The starting design, a nanobody, was modelled against a helical patch and adjoining loops of a pterin-binding domain-containing protein from Nitrospinota.

Target sequence: MKAGAKIINDITGFQKFPEMADVISMFGAGVVLMHMQGSPVNMQKNPSYKNVVQEVKEFLEKSINISKGAGILSDQIAIDPGIGFGKNQKHNLEILNKLEMFIELGKPILIGVSRKSLLETY

Starting nanobody: QVQLVESGGGLVQAGGSLRLSCVVSGSDIEGKIMGWYRQAPGKQRELVAAIADERNANYVDSVKGRFTISKDNAKKTVYLQMNSLKPEDTADYFCNLLQIGPYPFSVWGQGTQVTVSS

Folding the sequences together gives this model.
């Protein structure tokens, strides 16, 4: 985890708003790239995946690539597969049982970090 | 409907100054990240300066010490003071409003042209 002034949790992994990555890079902030299917208001209605582990991994890999393209350094990035964010209990258990698949992305993995107010380190 | 309107661009000689303004309607700007981007012809748009609050502003290296971003939450306005202008600062300048959190959004202005003659 990057030692810095602030850590930003981006639940879209920069995929809706890549300009967020420009700001993170300019401020030298830490970022947690999280996966969520849907939005906070509807994510638990009918979460659906063909292969939840692979789909989450691919999403996070894309977010990491966006981060690198914006000049965010590797030590500024952590990933979160988003346990309980647009996922049912079977999906959550599958992710937990296959956490090693996310180690291949080469970033610290956060489990159970929810969106709250931003985590800040001063 | 959130809208951003930039103004203050124009033609200026090298070494001169301009102050850009961006007025926001349809949203408060307190708690938002405001940014100024620029785009020269044939180039990609680049972030020049961004401000989260009075104590958290940052700049691309090429403008540090010459440009100052500030915002006035009450007037819903963000400014870019540009001093010691150089021909390479010539570009369209765009204001951006960025909201982070569980309901993120981003809004762009239409831009204001800055031309710095040598």
């Amino acid at each position: 985890m990057k030692a810095g002034a602030k850590i930003i949790n981006d639940i879209t992994g920069f995929q809706k708003f890549p300009e967020m990555a420009d700001v993170i890079s300019m401020f030298g902030a830490g970022v947690v790239l999280m996966h969520m299917q849907g939005s906070p208001v509807n994510m638990q209605k009918n979460p659906s995946y063909k292969n939840v582990v692979q789909e989450v991994k691919e999403f996070l890999e894309k977010s990491i690539n966006i981060s690198k393209g914006a000049g965010i350094l590797s030590d500024q990035i952590a990933i979160d597969p988003g346990i309980g964010f647009g996922k049912n209990q079977k999906h959550n258990l599958e992710i937990l049982n296959k956490l090693e698949m996310f180690i291949e992305l080469g970033k610290p993995i956060l489990i159970g970090v929810s969106r709250k107010s931003l985590l800040e380190t001063y | 409907q959130v809208q951003l309107v930039e103004s203050g661009g124009g033609l200026v000689q090298a070494g001169g100054s301009l102050r850009l303004s961006c007025v926001v309607s349809g949203s408060d700007i307190e708690g938002k990240i405001m940014g100024w981007y620029r785009q020269a012809p044939g180039k990609q748009r680049e972030l020049v300066a961004a401000i989260a609050d009075e104590r958290n502003a940052n700049y691309v290296d090429s403008v540090k010490g010459r440009f100052t971003i500030s915002k006035d939450n009450a007037k819903k306005t963000v400014y870019l003071q540009m001093n010691s202008l150089k021909p390479e600062d010539t570009a369209d300048y765009f204001c951006n409003l960025l909201q982070i959190g569980p309901y993120p959004f981003s809004v762009w202005g239409q831009g204001t042209q800055v031309t710095v003659s040598s």

Numbering runs sequentially along each chain rather than following an antibody scheme. The binder's CDR2 covered target Met26 and Phe27, while framework Leu47 and CDR1 Ile33 met target Val23. CDR3 lay across target Phe17, Met20 and Val23, with its Ser106 hydrogen-bonded to target Glu19. All structures and outcomes here were computed, not measured.

The first candidate, p.Tyr103Phe, p.Phe105Leu and p.Ser106Gly in CDR3, was predicted to be neutral and was not kept. Residue 103 moved from target Pro40 to Val41, and Leu105 only grazed target Phe17, as before. Glycine gave up the hydrogen bond to target Glu19 at no evident net cost.

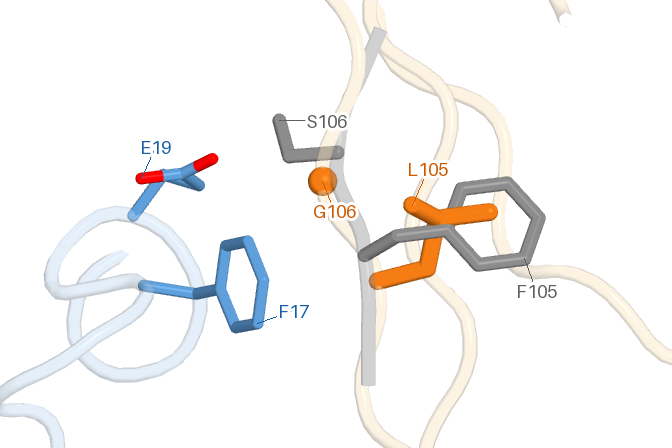
p.Ser106Gly and p.Phe105Leu near target Phe17 and Glu19, with old side chains gray, new ones orange and target residues blue. Dashes in these pictures mark polar contacts in a single prediction; the text follows the consensus of the predictions, so the two can differ.

Combining p.Asn58Met, p.Tyr59Met and p.Ser106Asn was predicted to impair binding severely. Asn58 in CDR2 had rested on target Met26 and Phe27, and Ser106 on target Phe17 and Glu19. No reliable pose emerged to explain the loss.

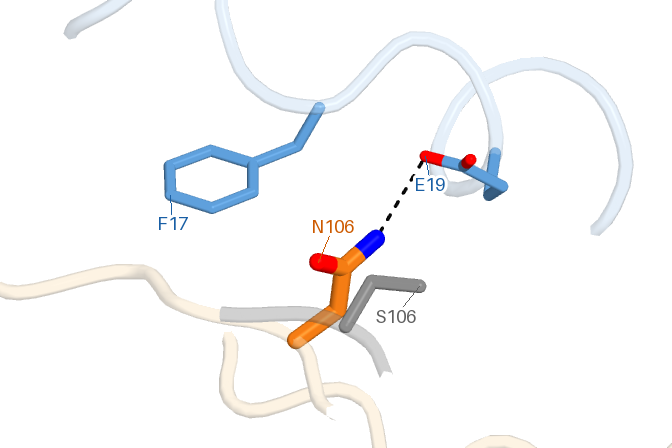
p.Ser106Asn beside target Phe17 and Glu19.

With p.Leu98Trp, p.Pro102Gln and p.Ser106Gly, the candidate underperformed in silico. Tryptophan extended the CDR3 contact from target Met20 and Val23 to Phe17 and Glu19, but Gln102 made no lasting contact and Gly106 lost the hydrogen bond. The extra bulk apparently did not compensate.

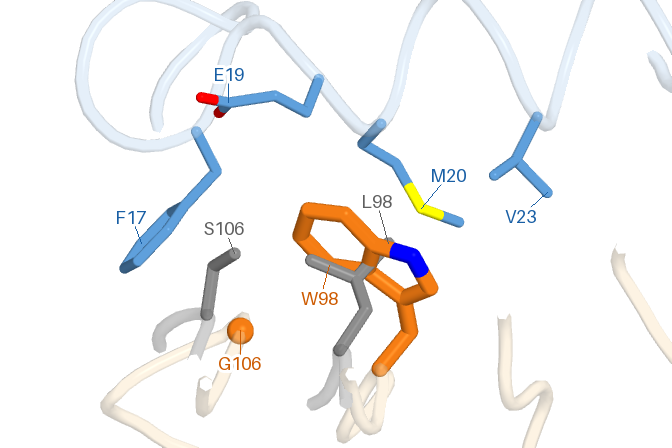
p.Leu98Trp and p.Ser106Gly with target Phe17, Glu19, Met20 and Val23.

The edits p.Asn58Leu, p.Tyr59Phe and p.Pro102Arg were strongly disfavored by the calculation. The binder could not be placed with confidence. Both CDR2 edits removed polar groups near target Met26, a possible but untested cause.

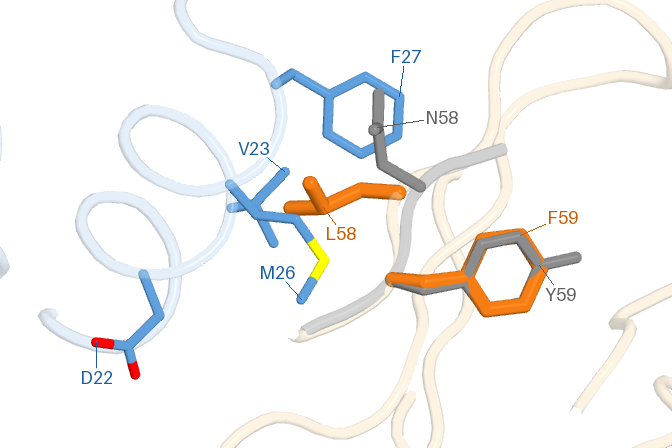
p.Asn58Leu and p.Tyr59Phe, laid onto the earlier pose, near target Met26 and Phe27.

A candidate carrying p.Asn58Ser, p.Pro104Phe and p.Ser106Arg was predicted to bind far more weakly. Pro104 and Ser106 had both leaned on target Phe17, where larger side chains may not fit, but the pose was too uncertain to tell.

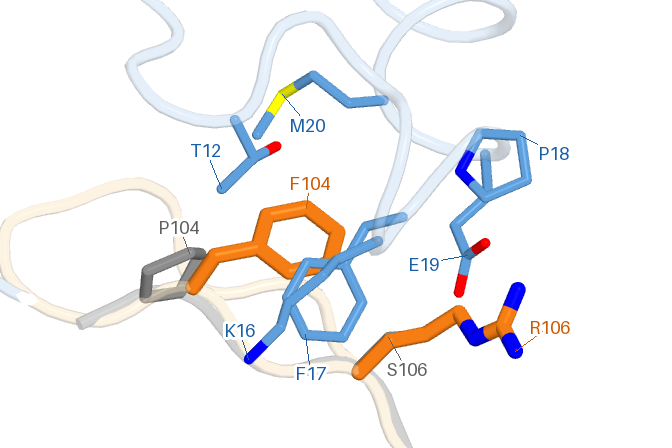
p.Ser106Arg and p.Pro104Phe, laid onto the earlier pose, near target Phe17 and Glu19.

Together, p.Leu98Phe, p.Ile100Val and p.Gly101Arg left predicted binding about unchanged, so the starting sequence remained the working design. The pose shifted: Phe98 still covered target Met20 and Val23, Val100 traded target Met20 for Ile8, and Arg101 found no partner.

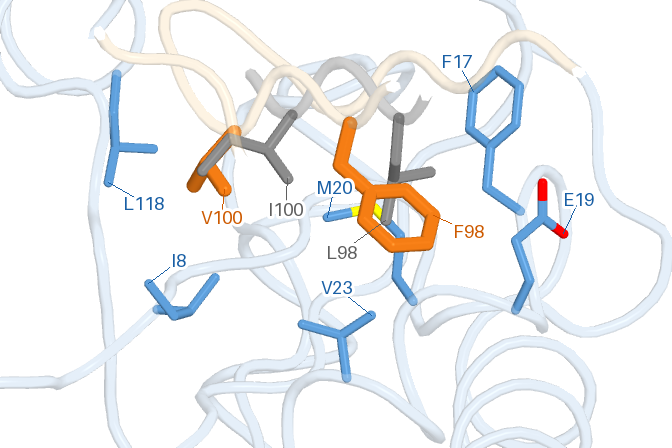
p.Leu98Phe and p.Ile100Val among target Ile8, Met20 and Val23.

The combination of p.Ala52Leu, p.Leu98Met and p.Tyr103Arg outperformed the working design in silico and replaced it. Met98 kept target Met20 and Val23 and added Glu19, while binder Ile100 gained target Ile8. Neither Leu52 nor Arg103 held a steady contact. Flexible methionine may follow the helix surface better than branched leucine, though it was not tested alone.

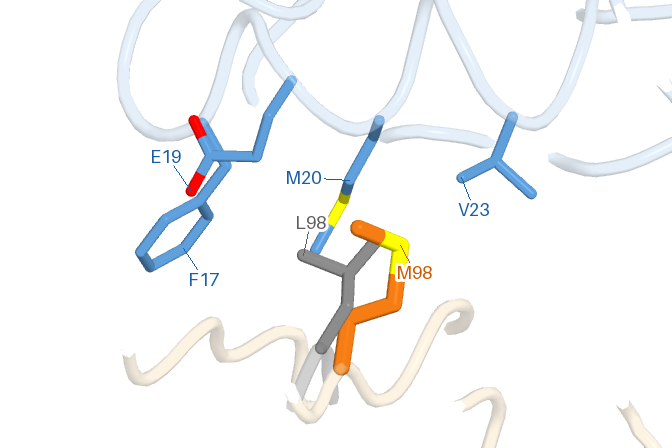
p.Leu98Met against target Phe17, Glu19, Met20 and Val23.

Adding p.Tyr59Arg, p.Gly101Ser and p.Pro102Ser made no appreciable predicted difference, and they were dropped. Before and after, these positions only brushed target Met26, Asn9 and Ile11, respectively, which may explain the tolerance.

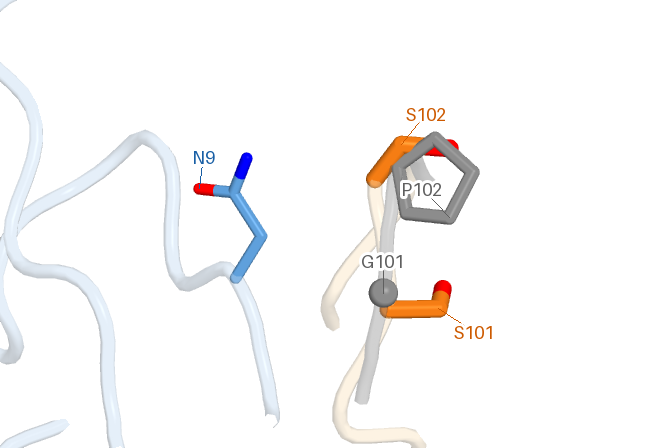
p.Pro102Ser and p.Gly101Ser near target Asn9.

The pair p.Ala50Leu and p.Gln99Met was predicted to be deleterious. In CDR2, leucine reached beyond target Phe27 to Asp22, Val23 and Met26, while Met99 lost a faint contact with target Met20. The pose shifted, separating binder Leu47 from target Val23 and binder Met98 from target Met20. Leucine may have acted as a wedge.

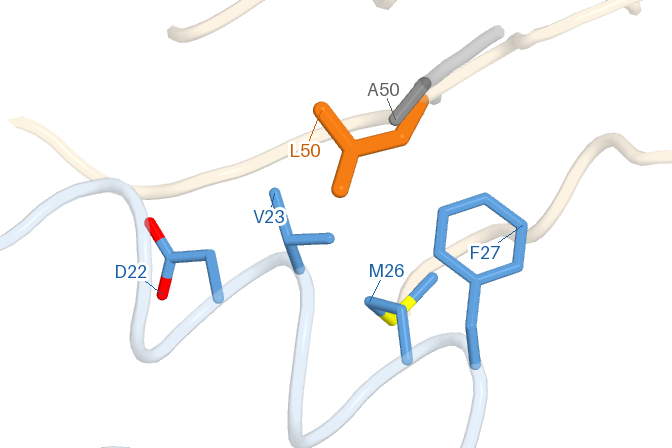
p.Ala50Leu facing target Asp22, Val23, Met26 and Phe27.

With p.Gln99Phe and p.Pro104Ile, binding was predicted to weaken. Phe99 made no stable contact, Ile104 kept target Phe17 and Met20 but lost Ile11, and binder Ser106 no longer packed against target Glu19. Proline's rigid ring may help shape CDR3.

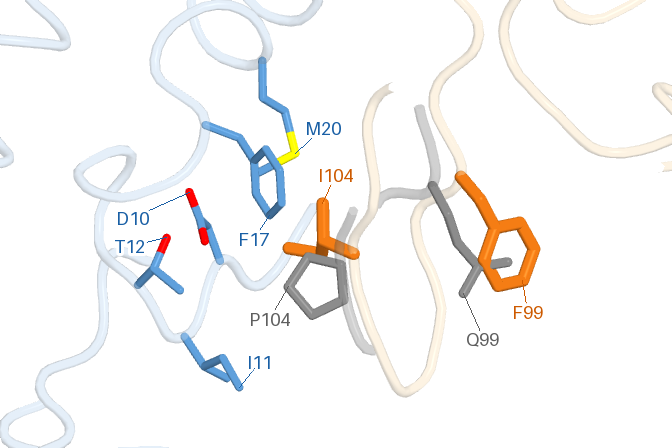
p.Pro104Ile and p.Gln99Phe near target Ile11, Phe17 and Met20.

The next candidate, p.Asn56Val, p.Ile100Asn and p.Gly101Thr, was about level with the working design in silico and was set aside. Val56 settled against target Phe27, and Thr101 stayed clear of the target. Asn100 exchanged nonpolar contact with target Ile8 and Met20 for a hydrogen bond to the target's Asn9 backbone, perhaps an even trade.

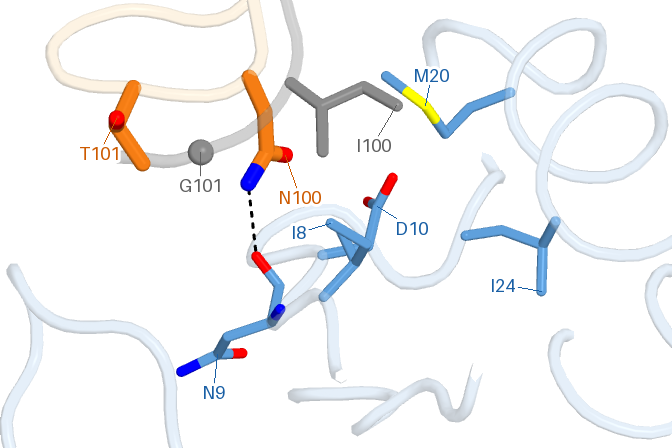
p.Ile100Asn and p.Gly101Thr near target Ile8, Asn9 and Met20.

Pairing p.Asn58Lys with p.Ile100Phe was predicted to be neutral, and neither was kept. Lysine, long but polar-tipped, preserved contact with target Met26 and Phe27. Phe100 spread from target Ile8 and Met20 to Val23 and Ile24, but binder Pro104 lost target Met20.

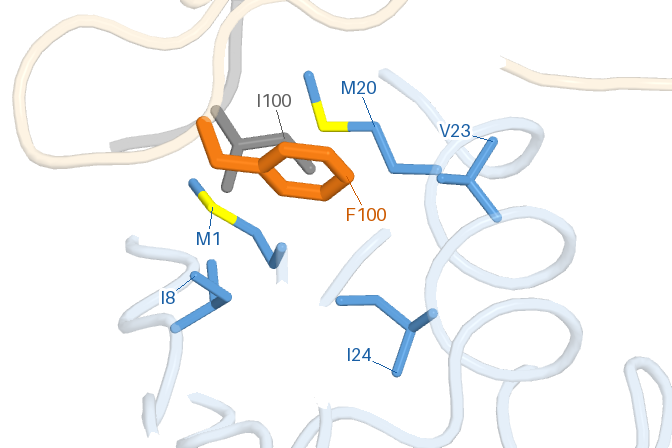
p.Ile100Phe among target Ile8, Met20, Val23 and Ile24.

The calculation was then run on p.Ile33Ser, p.Pro104Trp and p.Phe105Tyr, and disfavored them. Trp104 added target Asn9 and Asp10, and Tyr105 remained peripheral. However, both Ser33 and binder Met98 lost target Val23, suggesting that new loop contacts could not replace hydrophobic cover on the helix.

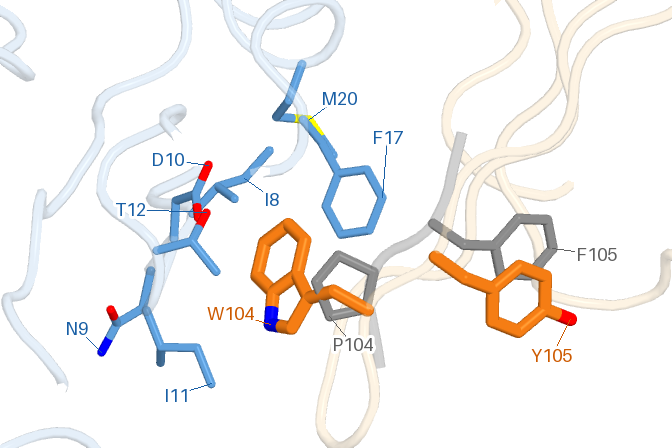
p.Pro104Trp and p.Phe105Tyr near target Asn9, Asp10, Ile11 and Phe17.

Introducing p.Gln99Trp, p.Pro104Trp and p.Ser106Ile was predicted to be highly deleterious. All three enlarged CDR3 side chains near target Phe17 or Met20. Crowding is plausible, but there was no dependable pose to show it.

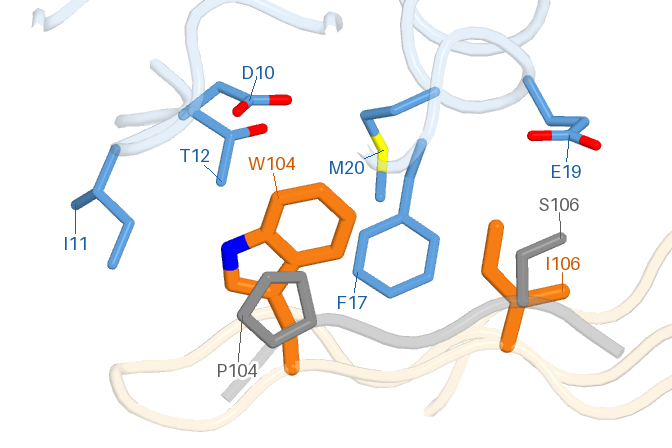
p.Pro104Trp and p.Ser106Ile near target Phe17, Glu19 and Met20.

The candidate with p.Tyr59Val and p.Ser106Gly underperformed badly in silico. Its placement was unresolved. Glycine cannot make serine's side-chain bond to target Glu19, yet it had been tolerated once, as had arginine at binder position 59, so the size of the drop is unexplained.

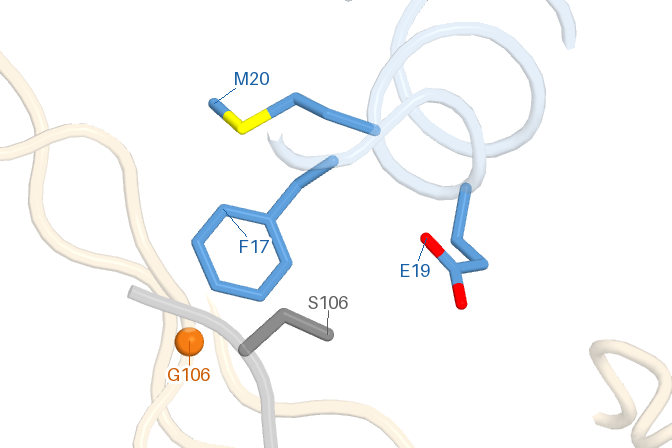
p.Ser106Gly beside target Phe17, Glu19 and Met20.

The CDR3 edits p.Asn96Phe, p.Ile100Thr and p.Ser106Tyr were predicted to impair binding. Phe96 gained target Val23, and Thr100 kept target Ile8 and Met20. Tyr106 still touched target Glu19 but without the hydrogen bond, and binder Met98 and Trp108 lost that glutamate, possibly because the ring intruded.

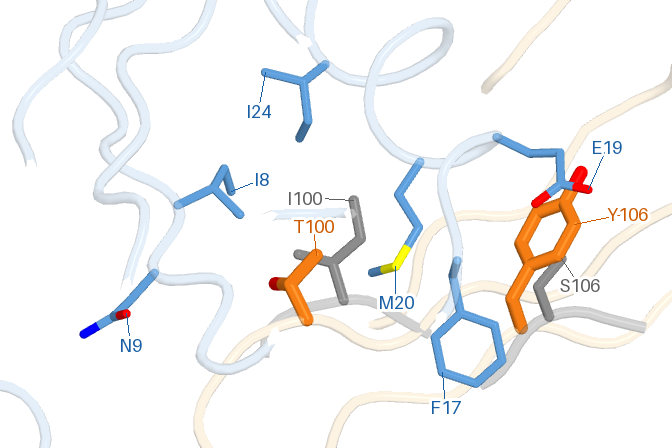
p.Ser106Tyr and p.Ile100Thr with target Ile8, Phe17, Glu19 and Met20.

With p.Met34Pro and p.Ile100Phe, the candidate was predicted to bind more tightly and became the working design. Phe100 added target Ile24 to Ile8 and Met20. In CDR2, Leu52 and Asn56 closed onto target Phe27 and Asp53 formed a salt bridge with target Lys6, although binder Ile33 lost target Val23. Position 34 made no steady contact before or after. Since phenylalanine had been neutral alongside Lys58, proline may have helped indirectly, perhaps by reshaping CDR1.

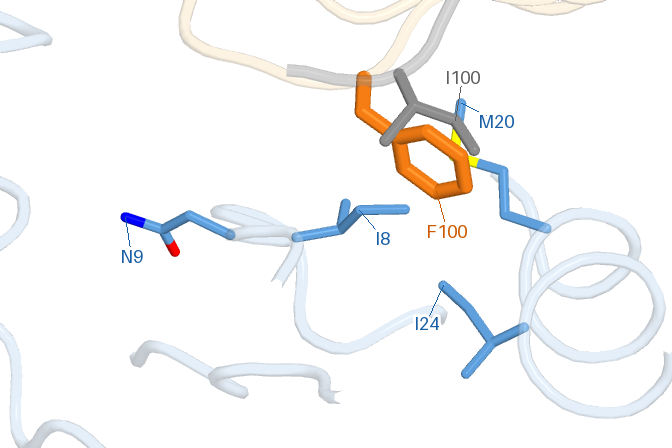
p.Ile100Phe near target Ile8, Met20 and Ile24.

The set p.Phe100Tyr, p.Pro102Ile and p.Phe105Tyr was predicted to improve binding and was carried forward. Tyr100 retained only target Ile8, Ile102 left target Leu118 to skim Ile11 and Pro40, and Tyr105 barely reached target Phe17. The edited residues' contacts do not explain the gain, but binder Ile33 now rested on target Met20 and Val23, suggesting better seating on the helix.

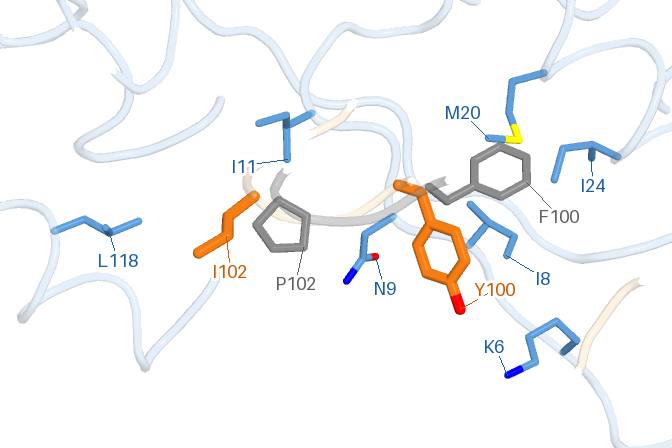
p.Phe100Tyr and p.Pro102Ile near target Ile8, Ile11, Met20 and Ile24.

That candidate was the best overall, with a confidently modelled interface, and it far outperformed the start in silico. It carried p.Met34Pro, p.Ala52Leu, p.Leu98Met, p.Ile100Tyr, p.Pro102Ile, p.Tyr103Arg and p.Phe105Tyr.

Final nanobody: QVQLVESGGGLVQAGGSLRLSCVVSGSDIEGKIPGWYRQAPGKQRELVAAILDERNANYVDSVKGRFTISKDNAKKTVYLQMNSLKPEDTADYFCNLMQYGIRPYSVWGQGTQVTVSS

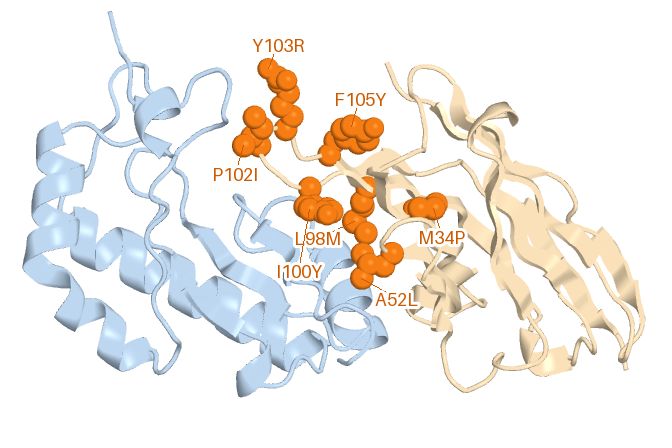
The final complex, target pale blue and binder pale orange, with side chains that differ from the start as orange spheres.

The predictions favored hydrophobic cover on the target helix from Met20 to Phe27, supplied by binder Ile33, Leu47, a flexible Met98, a small Ala50 and Leu52. Polar contacts flanked it: binder Ser106 and Trp108 hydrogen-bonded to target Glu19, Asp53 paired with target Lys6, and Asn58 bonded to the target's Met26 backbone. Binder Pro104 suited target Ile11 and Phe17, and an aromatic residue at position 100 accompanied the later gains beside target Ile8.

The calculations argued against replacing binder Gln99 or Pro104, enlarging Ala50 or Ser106, shrinking Ile33, or making Asn58 or Tyr59 nonpolar, though these edits were only tested in combinations. Extra contacts from a bulky side chain were generally not favored when they came at the expense of the existing hold on the helix.